Researcher: How does a nanobody grip a helical surface where leucine, methionine and phenylalanine lie among polar side chains? It has to cover the greasy parts without leaving buried polar groups unpaired. The target is an Hpt domain-containing protein from Dasania.

Target sequence: MVLEHLDMESLETLREVMGAEFTHLVETFITDSDMRVTSIAETVNAADADAIRRAAHSLKGSASNMGALSLADLCRRLESMGAESKLEETHDLLEQVRKEYSLVREALQAL

Starting nanobody: DVQLVESGGGLVQPGGSLRLSCAASESISGLYLLAWYRQGPGEQRELVAVINVGDLEVYADSVKGRFTISRDNAKNMVYLLMSNLRPEDTAVYYCNRFGGGPWGQGTQVTVSS

Structure prediction before any mutation:
């Protein structure tokens, strides 16, 4: 679909409905996602396959919900690695998640 | 894809109350935004209320102070408590994740004297 880090059309629809509360929604999402990325990092460092799967699944859902489709896809891949206990590349994929999330975070803050 | 099934609609008098329920086919704990929508006769579907995974609830101006959205992650349920209903609230009500997913059949709410 889009090479963008964030689906702005969907978010503008949400902003129009929510009005002033949209800023609070974005701030809450960022706070929650900061914590989820930290959690993913912890599970990768612990090499806990099932914990990786669960943590990645959670951020995947949230990212998709907010229109961050590239971030969601990275999380889906990490979730699959956890589900298959294929942990050799999880550190590299974690860095891709961190990088993509930082771009999503920056885009959300510029709204 | 999570499937969401609406129930609890019915016929009520103006000023009455209803509680709508939405049952999910799988865990909703990872879904950041869940929402209720409604569609009146001949109208486009509109967003009524949104709830995030935390403490934020947001409502369309037309229902503020009268409707309350809630979620129960343990039961995979989303609710809409509707109070002080008006004829203009007559619609088919739908529950969905914000921004996507297949629509359910909805549940009809009719407010009539």
């Amino acid at each position: 679909m889009v090479l963008e880090h964030l689906d702005m059309e969907s978010l503008e629809t949400l902003r129009e409905v929510m009005g002033a509360e949209f800023t609070h929604l974005v701030e809450t999402f960022i706070t929650d996602s900061d914590m989820r990325v930290t959690s993913i990092a912890e599970t990768v460092n612990a090499a806990d396959a099932d914990a990786i799967r669960r943590a990645a699944h959670s951020l995947k859902g949230s990212a998709s919900n907010m229109g961050a489709l590239s971030l969601a896809d990275l999380c889906r891949r990490l979730e699959s690695m956890g589900a298959e206990s294929k942990l050799e590349e999880t550190h590299d994929l974690l860095e891709q998640v961190r990088k993509e999330y930082s771009l999503v975070r920056e885009a959300l803050q510029a709204l | 894809d999570v499937q969401l099934v609406e129930s609890g609609g019915g016929l009520v008098q103006p000023g009455g109350s209803l509680r709508l329920s939405c049952a999910a086919s799988e865990s909703i704990s990872g879904l950041y935004l869940l929402a209720w929508y409604r569609q009146g006769p001949g109208e486009q579907r509109e967003l009524v209320a949104v709830i995030n995974v935390g403490d934020l609830e947001v409502y369309a101006d037309s229902v503020k102070g009268r409707f309350t959205i809630s979620r129960d992650n343990a039961k995979n349920m989303v609710y809409l408590l509707m109070s002080n209903l008006r004829p203009e609230d007559t619609a088919v009500y739908y529950c969905n994740r914000f921004g996507g997913g297949p629509w359910g059949q909805g549940t009809q709410v009719t407010v009539s004297s």

Modeller: Every structure here is a prediction, and effects on binding are computed from the modelled interfaces, not measured. Numbering runs sequentially along each chain, without an antibody scheme.

Researcher: What does Gly30→Asp/Gly99→Asn do to the nanobody?

Modeller: Gly30 in CDR1 grazes target Ser58, Gly61 and Ser62, while Gly99 in CDR3 has no stable contact. The pair is predicted to be beneficial and is carried forward. Asp30 stays peripheral, but Asn99 hydrogen-bonds to target Ser10 and the Asn65 backbone. Those bonds may explain the gain, though neither mutation is isolated.

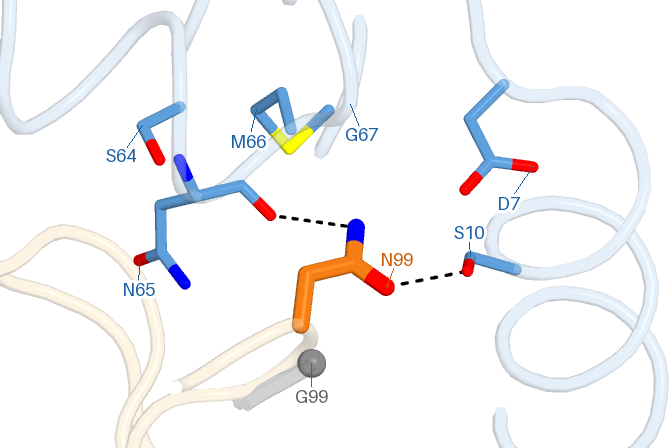
Gly99→Asn, with the old residue gray, the new orange, and target residues including Ser10 and Asn65 blue. These views use one predicted model apiece and draw its polar contacts as dashes; some don't hold up in repeat predictions, and the text doesn't count them.

Researcher: And Tyr59→Leu, in CDR2?

Modeller: Tyr59 only brushes target Val17. The mutation is predicted to be neutral and is not kept. Leucine brushes the same residue, so this side chain probably contributes little.

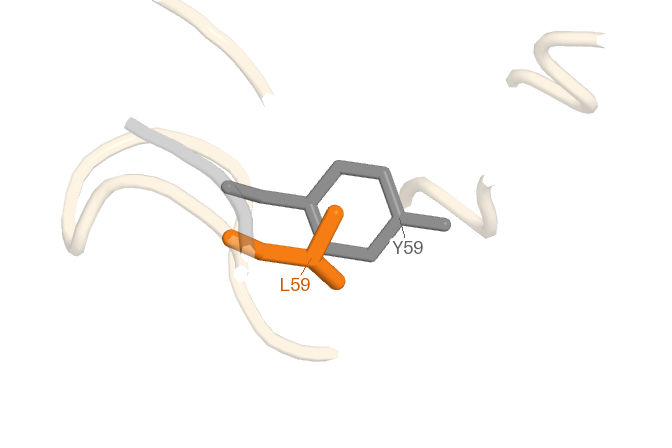
Tyr59→Leu, with no target residue near enough to draw.

Researcher: What about Leu33→Gln?

Modeller: Leu33 in CDR1 rests against target Leu25, Asn65 and Met66, and its backbone hydrogen-bonds to Asn65. The variant is a far poorer predicted binder, with no reliable placement. Burying a polar amide against leucine and methionine is probably costly.

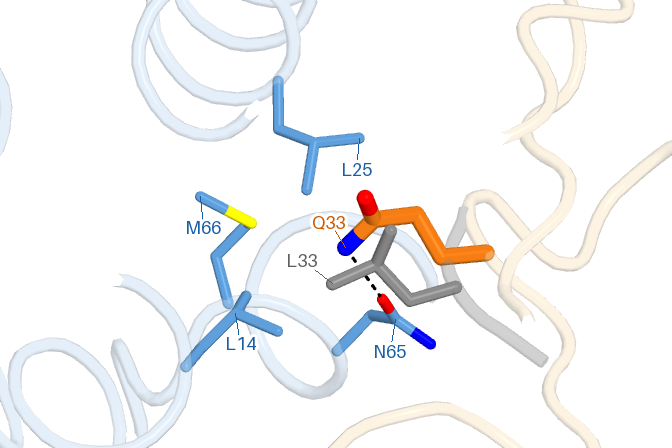
Leu33→Gln with target Leu14, Leu25, Asn65 and Met66.

Researcher: How does Asn99→Ser fare?

Modeller: Asn99 bonds to target Ser10 and the Asn65 backbone. Serine is predicted to be neutral, so asparagine stays. Ser99 bonds backbone to backbone with Asn65, while binder residues 32, 33 and 98 each lose a contact there. Apparently either arrangement serves.

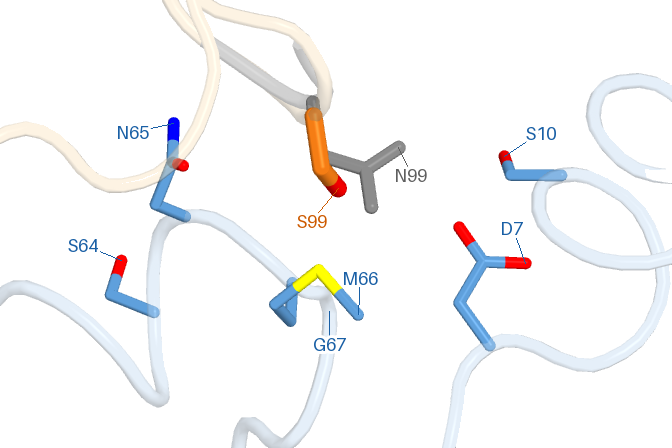
Asn99→Ser near target Ser10, Ser64 and Asn65.

Researcher: What happens with Tyr32→Phe/Gly54→Glu?

Modeller: Tyr32 in CDR1 nestles among target Leu25, Thr28, Phe29, Ser62, Asn65 and Met66. It hydrogen-bonds to the Leu25 and Phe29 backbones and, through its own backbone, to Asn65. Gly54 in CDR2 has no steady partner. The pair is predicted to be neutral and is set aside. Phe32 retains most of the packing without those bonds, Glu54 bonds to target Thr28, and binder Asn99 loses target Ser10. The hydroxyl may be dispensable, unless Glu54 compensates.

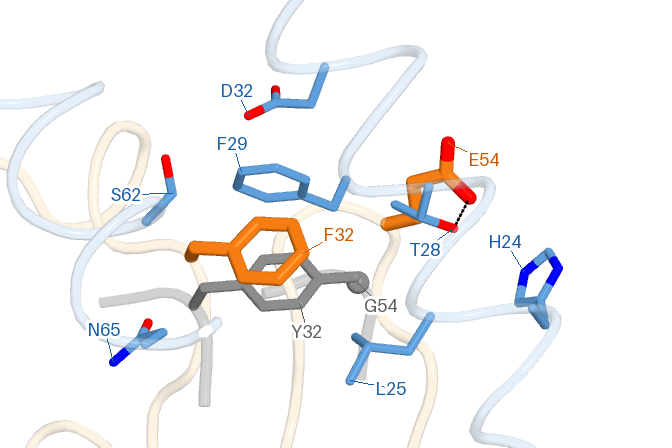
Tyr32→Phe/Gly54→Glu with target Leu25, Thr28 and Phe29.

Researcher: And Phe98→Met?

Modeller: Phe98 in CDR3 lies against target Ser10 and Leu14, its backbone bonded to Asn65. Methionine is predicted to be deleterious. No trustworthy pose emerges, but a flexible, unbranched side chain may support this loop less well.

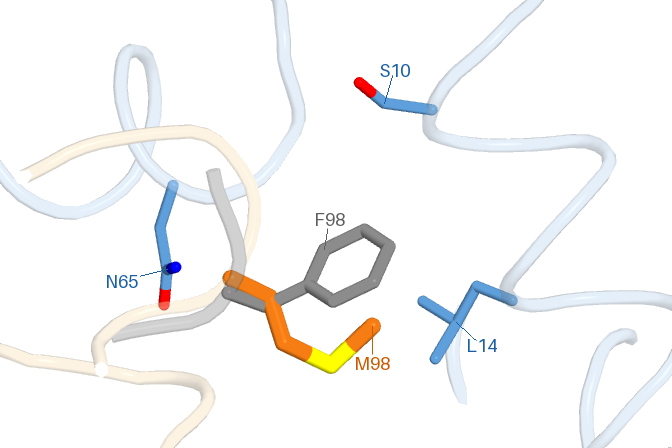
Phe98→Met, overlaid on the earlier design's pose, with target Ser10, Leu14 and Asn65.

Researcher: What of Leu33→Ile/Phe98→Tyr?

Modeller: Leu33 touches target Leu25, Asn65 and Met66, and Phe98 covers target Ser10 and Leu14. This variant is a poorer predicted binder. Its placement is uncertain, so the effects of altered branching and an added hydroxyl cannot be separated.

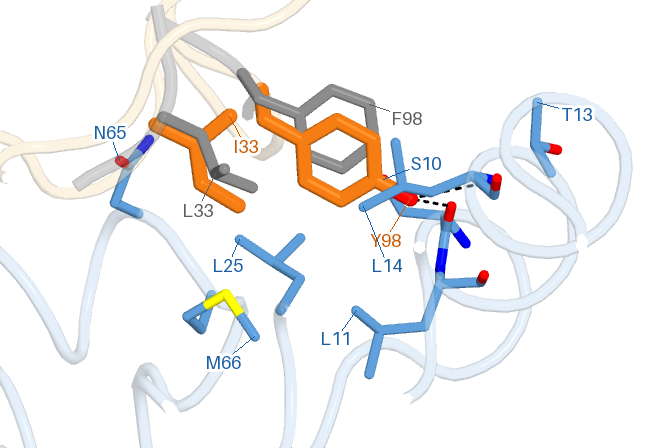
Leu33→Ile/Phe98→Tyr with target Ser10, Leu14, Leu25 and Asn65.

Researcher: How about Tyr32→Arg/Leu56→Ile?

Modeller: Tyr32 occupies the pocket around target Phe29, whereas Leu56 in CDR2 skims target Met18, Glu21 and His24. The pair is predicted to be strongly deleterious, leaving no dependable pose. Losing the well-packed ring seems the likelier cause, though this trial alone cannot show that.

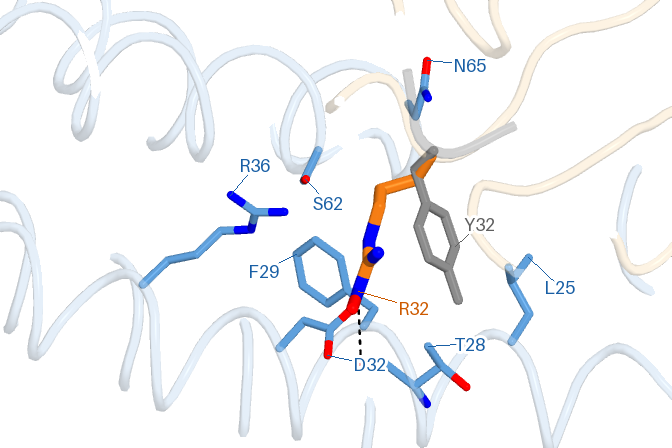
Tyr32→Arg with target Leu25, Phe29, Asp32 and Arg36.

Researcher: And Tyr32→Leu/Val50→Ile?

Modeller: Tyr32 fills that pocket, and Val50 in CDR2 touches target Leu14. The result is a poorer predicted binder whose contacts are unresolved. Leucine may substitute badly for a flat ring, isoleucine may crowd its neighbours, or both.

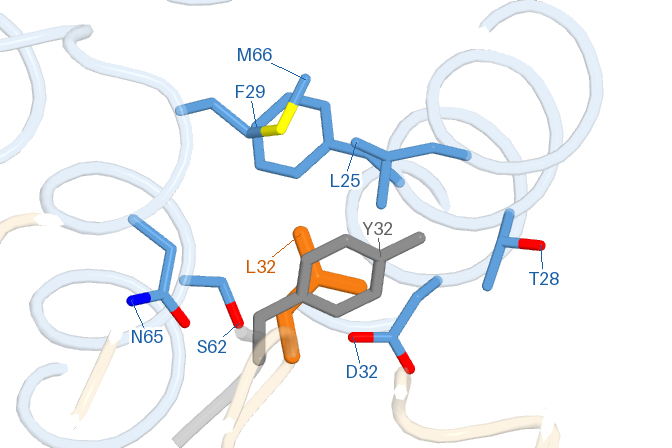
Tyr32→Leu with target Leu25, Phe29 and Met66.

Researcher: What does Tyr32→Arg do alone?

Modeller: It replaces the ring lying between target Leu25, Phe29 and Ser62, and is predicted to be strongly deleterious. Arginine therefore suffices for a large loss without Ile56. There is no credible pose, but the partly hydrophobic pocket plausibly disfavors a flexible, charged group.

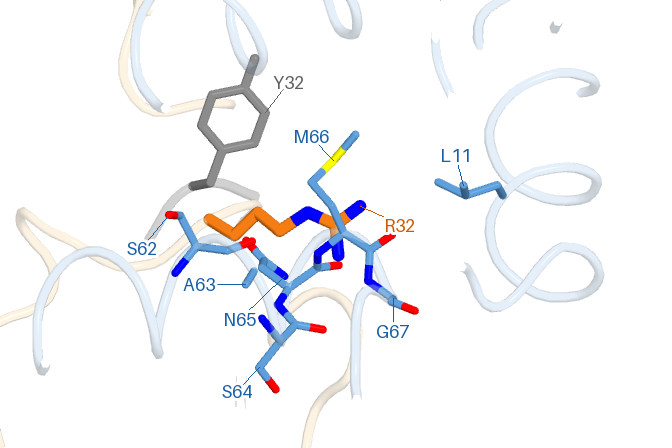
Tyr32→Arg, overlaid on the earlier design's pose, with target Ser62, Asn65 and Met66.

Researcher: What about Leu33→Ile/Leu56→Thr?

Modeller: Leu33 meets target Leu25, Asn65 and Met66, while Leu56 sits loosely by target Met18, Glu21 and His24. Together the mutations are predicted to be neutral and are not adopted. Ile33 keeps its backbone bond and contacts target Leu14, Leu25 and Asn65, and Thr56 meets target Glu21. Binder Asp30 gains a bond to target Ser58, and binder Tyr32 trades its Phe29 bond and Met66 contact for target Asp32. Isoleucine thus seems tolerable, casting suspicion on Tyr98 in the earlier pairing.

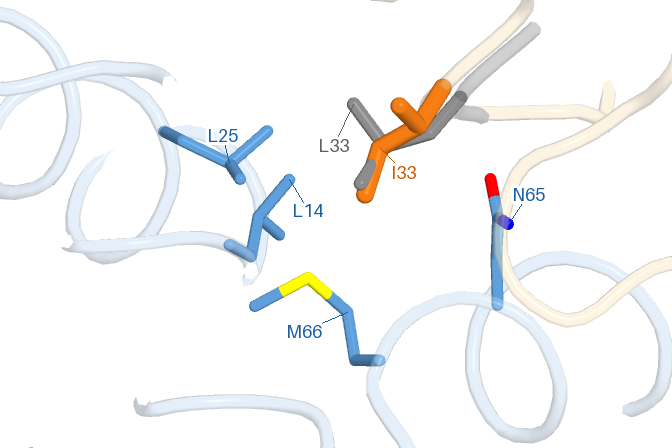
Leu33→Ile with target Leu14, Leu25, Asn65 and Met66.

Researcher: And Tyr32→Arg/Arg97→Phe?

Modeller: Tyr32 sits in the target's Phe29 pocket, and Arg97 in CDR3 hydrogen-bonds to target Ser64. The variant is a poorer predicted binder. The drop is smaller than with Arg32 alone, but without a reliable pose, contacts cannot explain why.

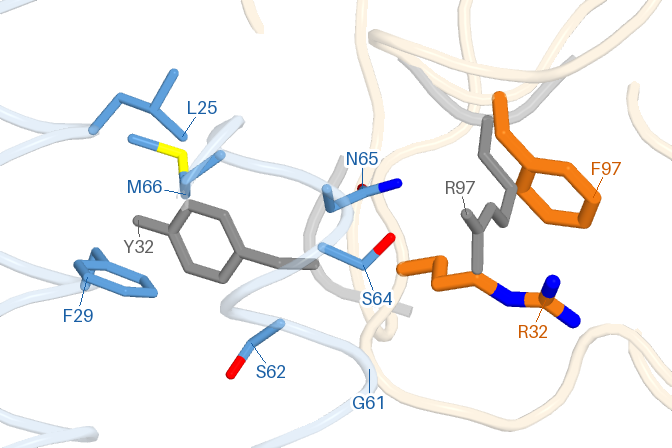
Tyr32→Arg/Arg97→Phe with target Phe29, Ser64 and Asn65.

Researcher: How does Tyr32→Arg/Leu33→Phe compare?

Modeller: These neighbours share target Leu25, Asn65 and Met66. Replacing both gives a far poorer predicted binder with no settled placement. Arg32 could account for that by itself, so little can be inferred about Phe33.

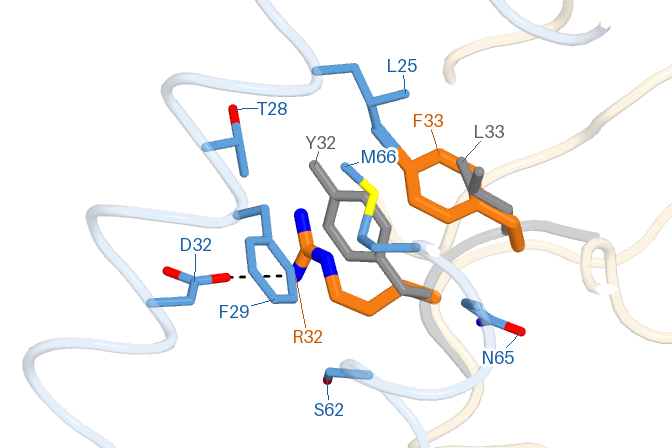
Tyr32→Arg/Leu33→Phe with target Leu25, Phe29 and Met66.

Researcher: What happens with Val58→Gly?

Modeller: Val58 in CDR2 presses against target Val17, Met18 and Glu21. Removing its side chain is predicted to be strongly beneficial, and Gly58 joins Asp30 and Asn99 in the best design so far. Glycine itself hardly contacts the target. However, binder Tyr59 now bonds backbone to backbone with target Val17, while binder Val50 and Phe98 reach target Met18 and Thr13, respectively. Valine may have been propping the surfaces apart: a residue can make contacts while preventing better ones.

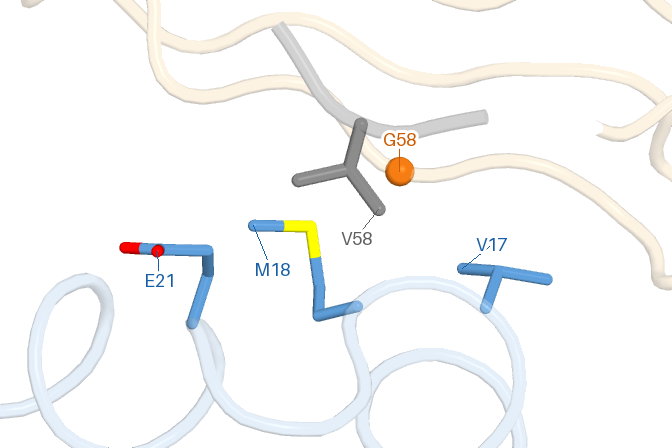
Val58→Gly with target Val17, Met18 and Glu21.

Researcher: And Leu31→Ser/Gly58→Asn?

Modeller: Leu31 in CDR1 grazes target Asn65, as Gly58 does target Val17 and Met18. The pair is predicted to be strongly deleterious. Ser31 remains marginal and Asn58 leans on Met18, while binder Val50, Asn52 and Leu56 lose target Met18, Leu25 and His24, respectively. That fits a side chain at 58 obstructing close approach, although Ser31 may contribute.

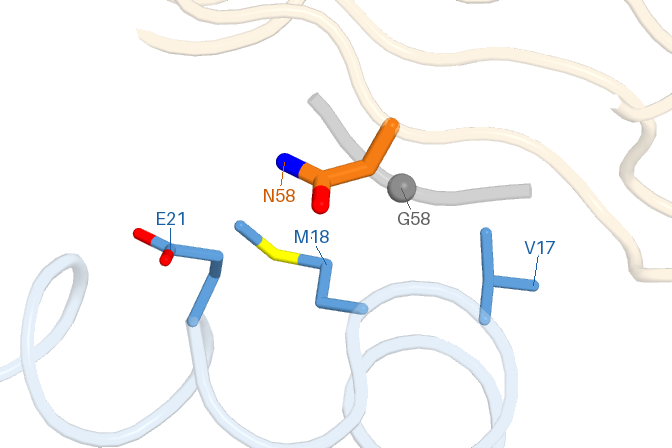
Gly58→Asn with target Val17, Met18 and Glu21.

Researcher: What of Val50→Gln/Leu56→Ile?

Modeller: Val50 now contacts target Met18, and Leu56 lies against target His24 and Leu25. This is a far poorer predicted binder, with no convincing pose. A polar amide on a greasy patch is a plausible cause, but Ile56 cannot be excluded.

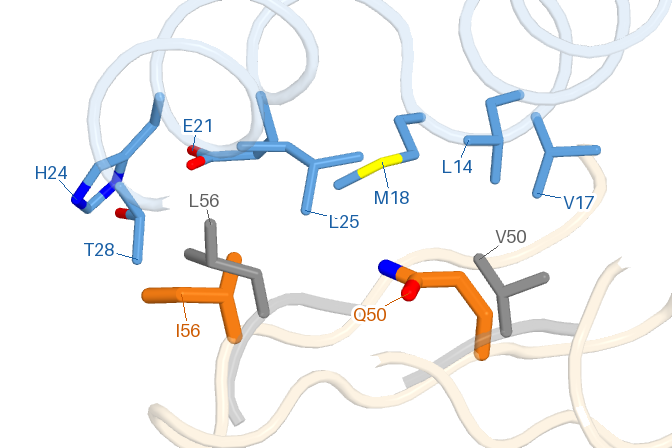
Val50→Gln/Leu56→Ile with target Leu14, Met18, His24 and Leu25.

Researcher: How about Tyr32→Phe/Phe98→Ile?

Modeller: Tyr32 packs and hydrogen-bonds in the target's Phe29 pocket, while Phe98 covers target Ser10, Thr13 and Leu14. The variant is a better predicted binder and becomes the best design so far. Phe32 preserves the packing without the bonds. Ile98 keeps the backbone bond to target Asn65 and now rests against it, and binder Asn99 gains a backbone bond to target Ser64. CDR3 may sit more snugly, but neither mutation can take sole credit.

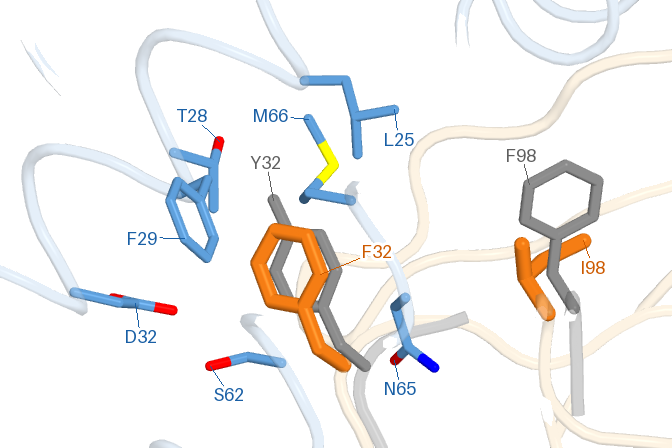
Tyr32→Phe/Phe98→Ile with target Leu25, Phe29 and Asn65.

Researcher: And Glu57→Thr/Gly101→Ser?

Modeller: Glu57 in CDR2 skims target Met18 and Glu21, and Gly101 in CDR3 has no lasting contact. The pair is predicted to be neutral and is left out. Both positions stay peripheral, which may be why. Binder Leu56 gains target Met18 and Glu21, but binder Val50 loses target Val17, and Asn99 loses its new backbone bond.

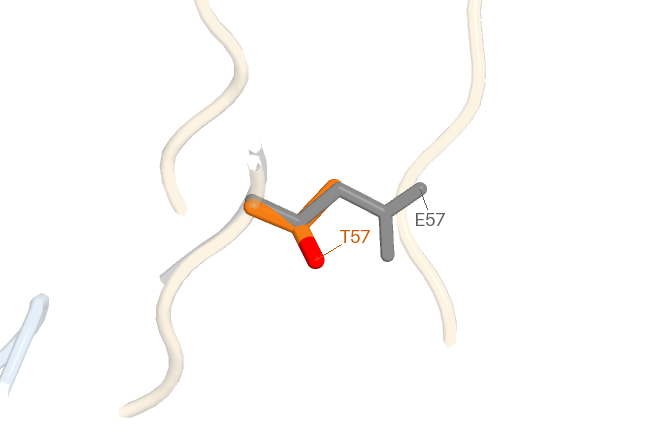
Glu57→Thr, with no target residue near enough to draw.

Researcher: What does Gly54→Glu/Gly101→Ser do?

Modeller: Neither glycine has a steady target partner. The mutations are predicted to be neutral and are not retained. Glu54 hydrogen-bonds to target His24 and Thr28, Ser101 stays clear, and binder Asn99 loses its backbone bond to target Ser64. The added bonds may merely repay the cost of displacing water.

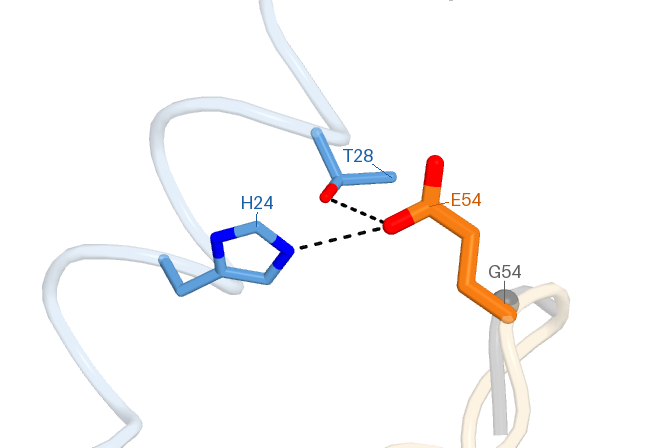
Gly54→Glu with target His24 and Thr28.

Researcher: Which design is best overall?

Modeller: The one carrying Gly30→Asp/Tyr32→Phe/Val58→Gly/Phe98→Ile/Gly99→Asn. It is a far better predicted binder than the start, with moderate confidence in its modelled interface.

Final sequence: DVQLVESGGGLVQPGGSLRLSCAASESISDLFLLAWYRQGPGEQRELVAVINVGDLEGYADSVKGRFTISRDNAKNMVYLLMSNLRPEDTAVYYCNRINGGPWGQGTQVTVSS

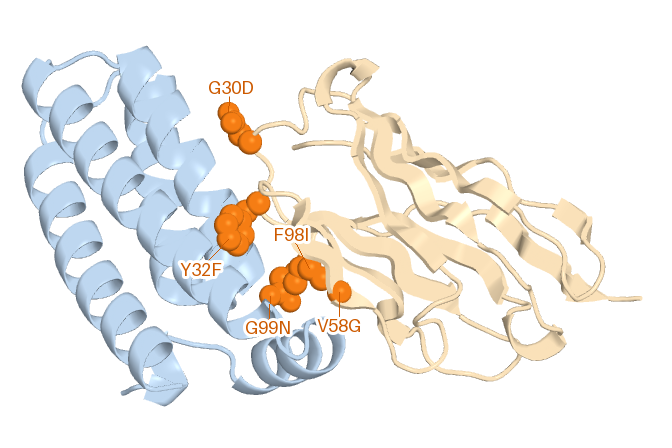
The whole final complex, with the target pale blue, the binder pale orange, and side chains that differ from the start as orange spheres.

Researcher: What does this target want from a binder?

Modeller: The predictions favor an aromatic ring at binder position 32, in the pocket around target Leu25, Phe29 and Met66, with the hydroxyl optional. Beside it they favor leucine, or possibly isoleucine, at 33. In CDR2 they favor glycine at 58, apparently letting binder Val50 and the Tyr59 backbone close onto target Met18 and Val17. In CDR3 they favor Ile98, seen only together with Phe32, and a small polar residue at 99, with backbone bonds holding target Ser64 and Asn65.

They disfavor arginine at 32, glutamine at 33 and methionine at 98. Paired mutations also caution against a polar residue at 50 or renewed bulk at 58, while extra hydrogen bonds from position 54 bring no evident predicted gain.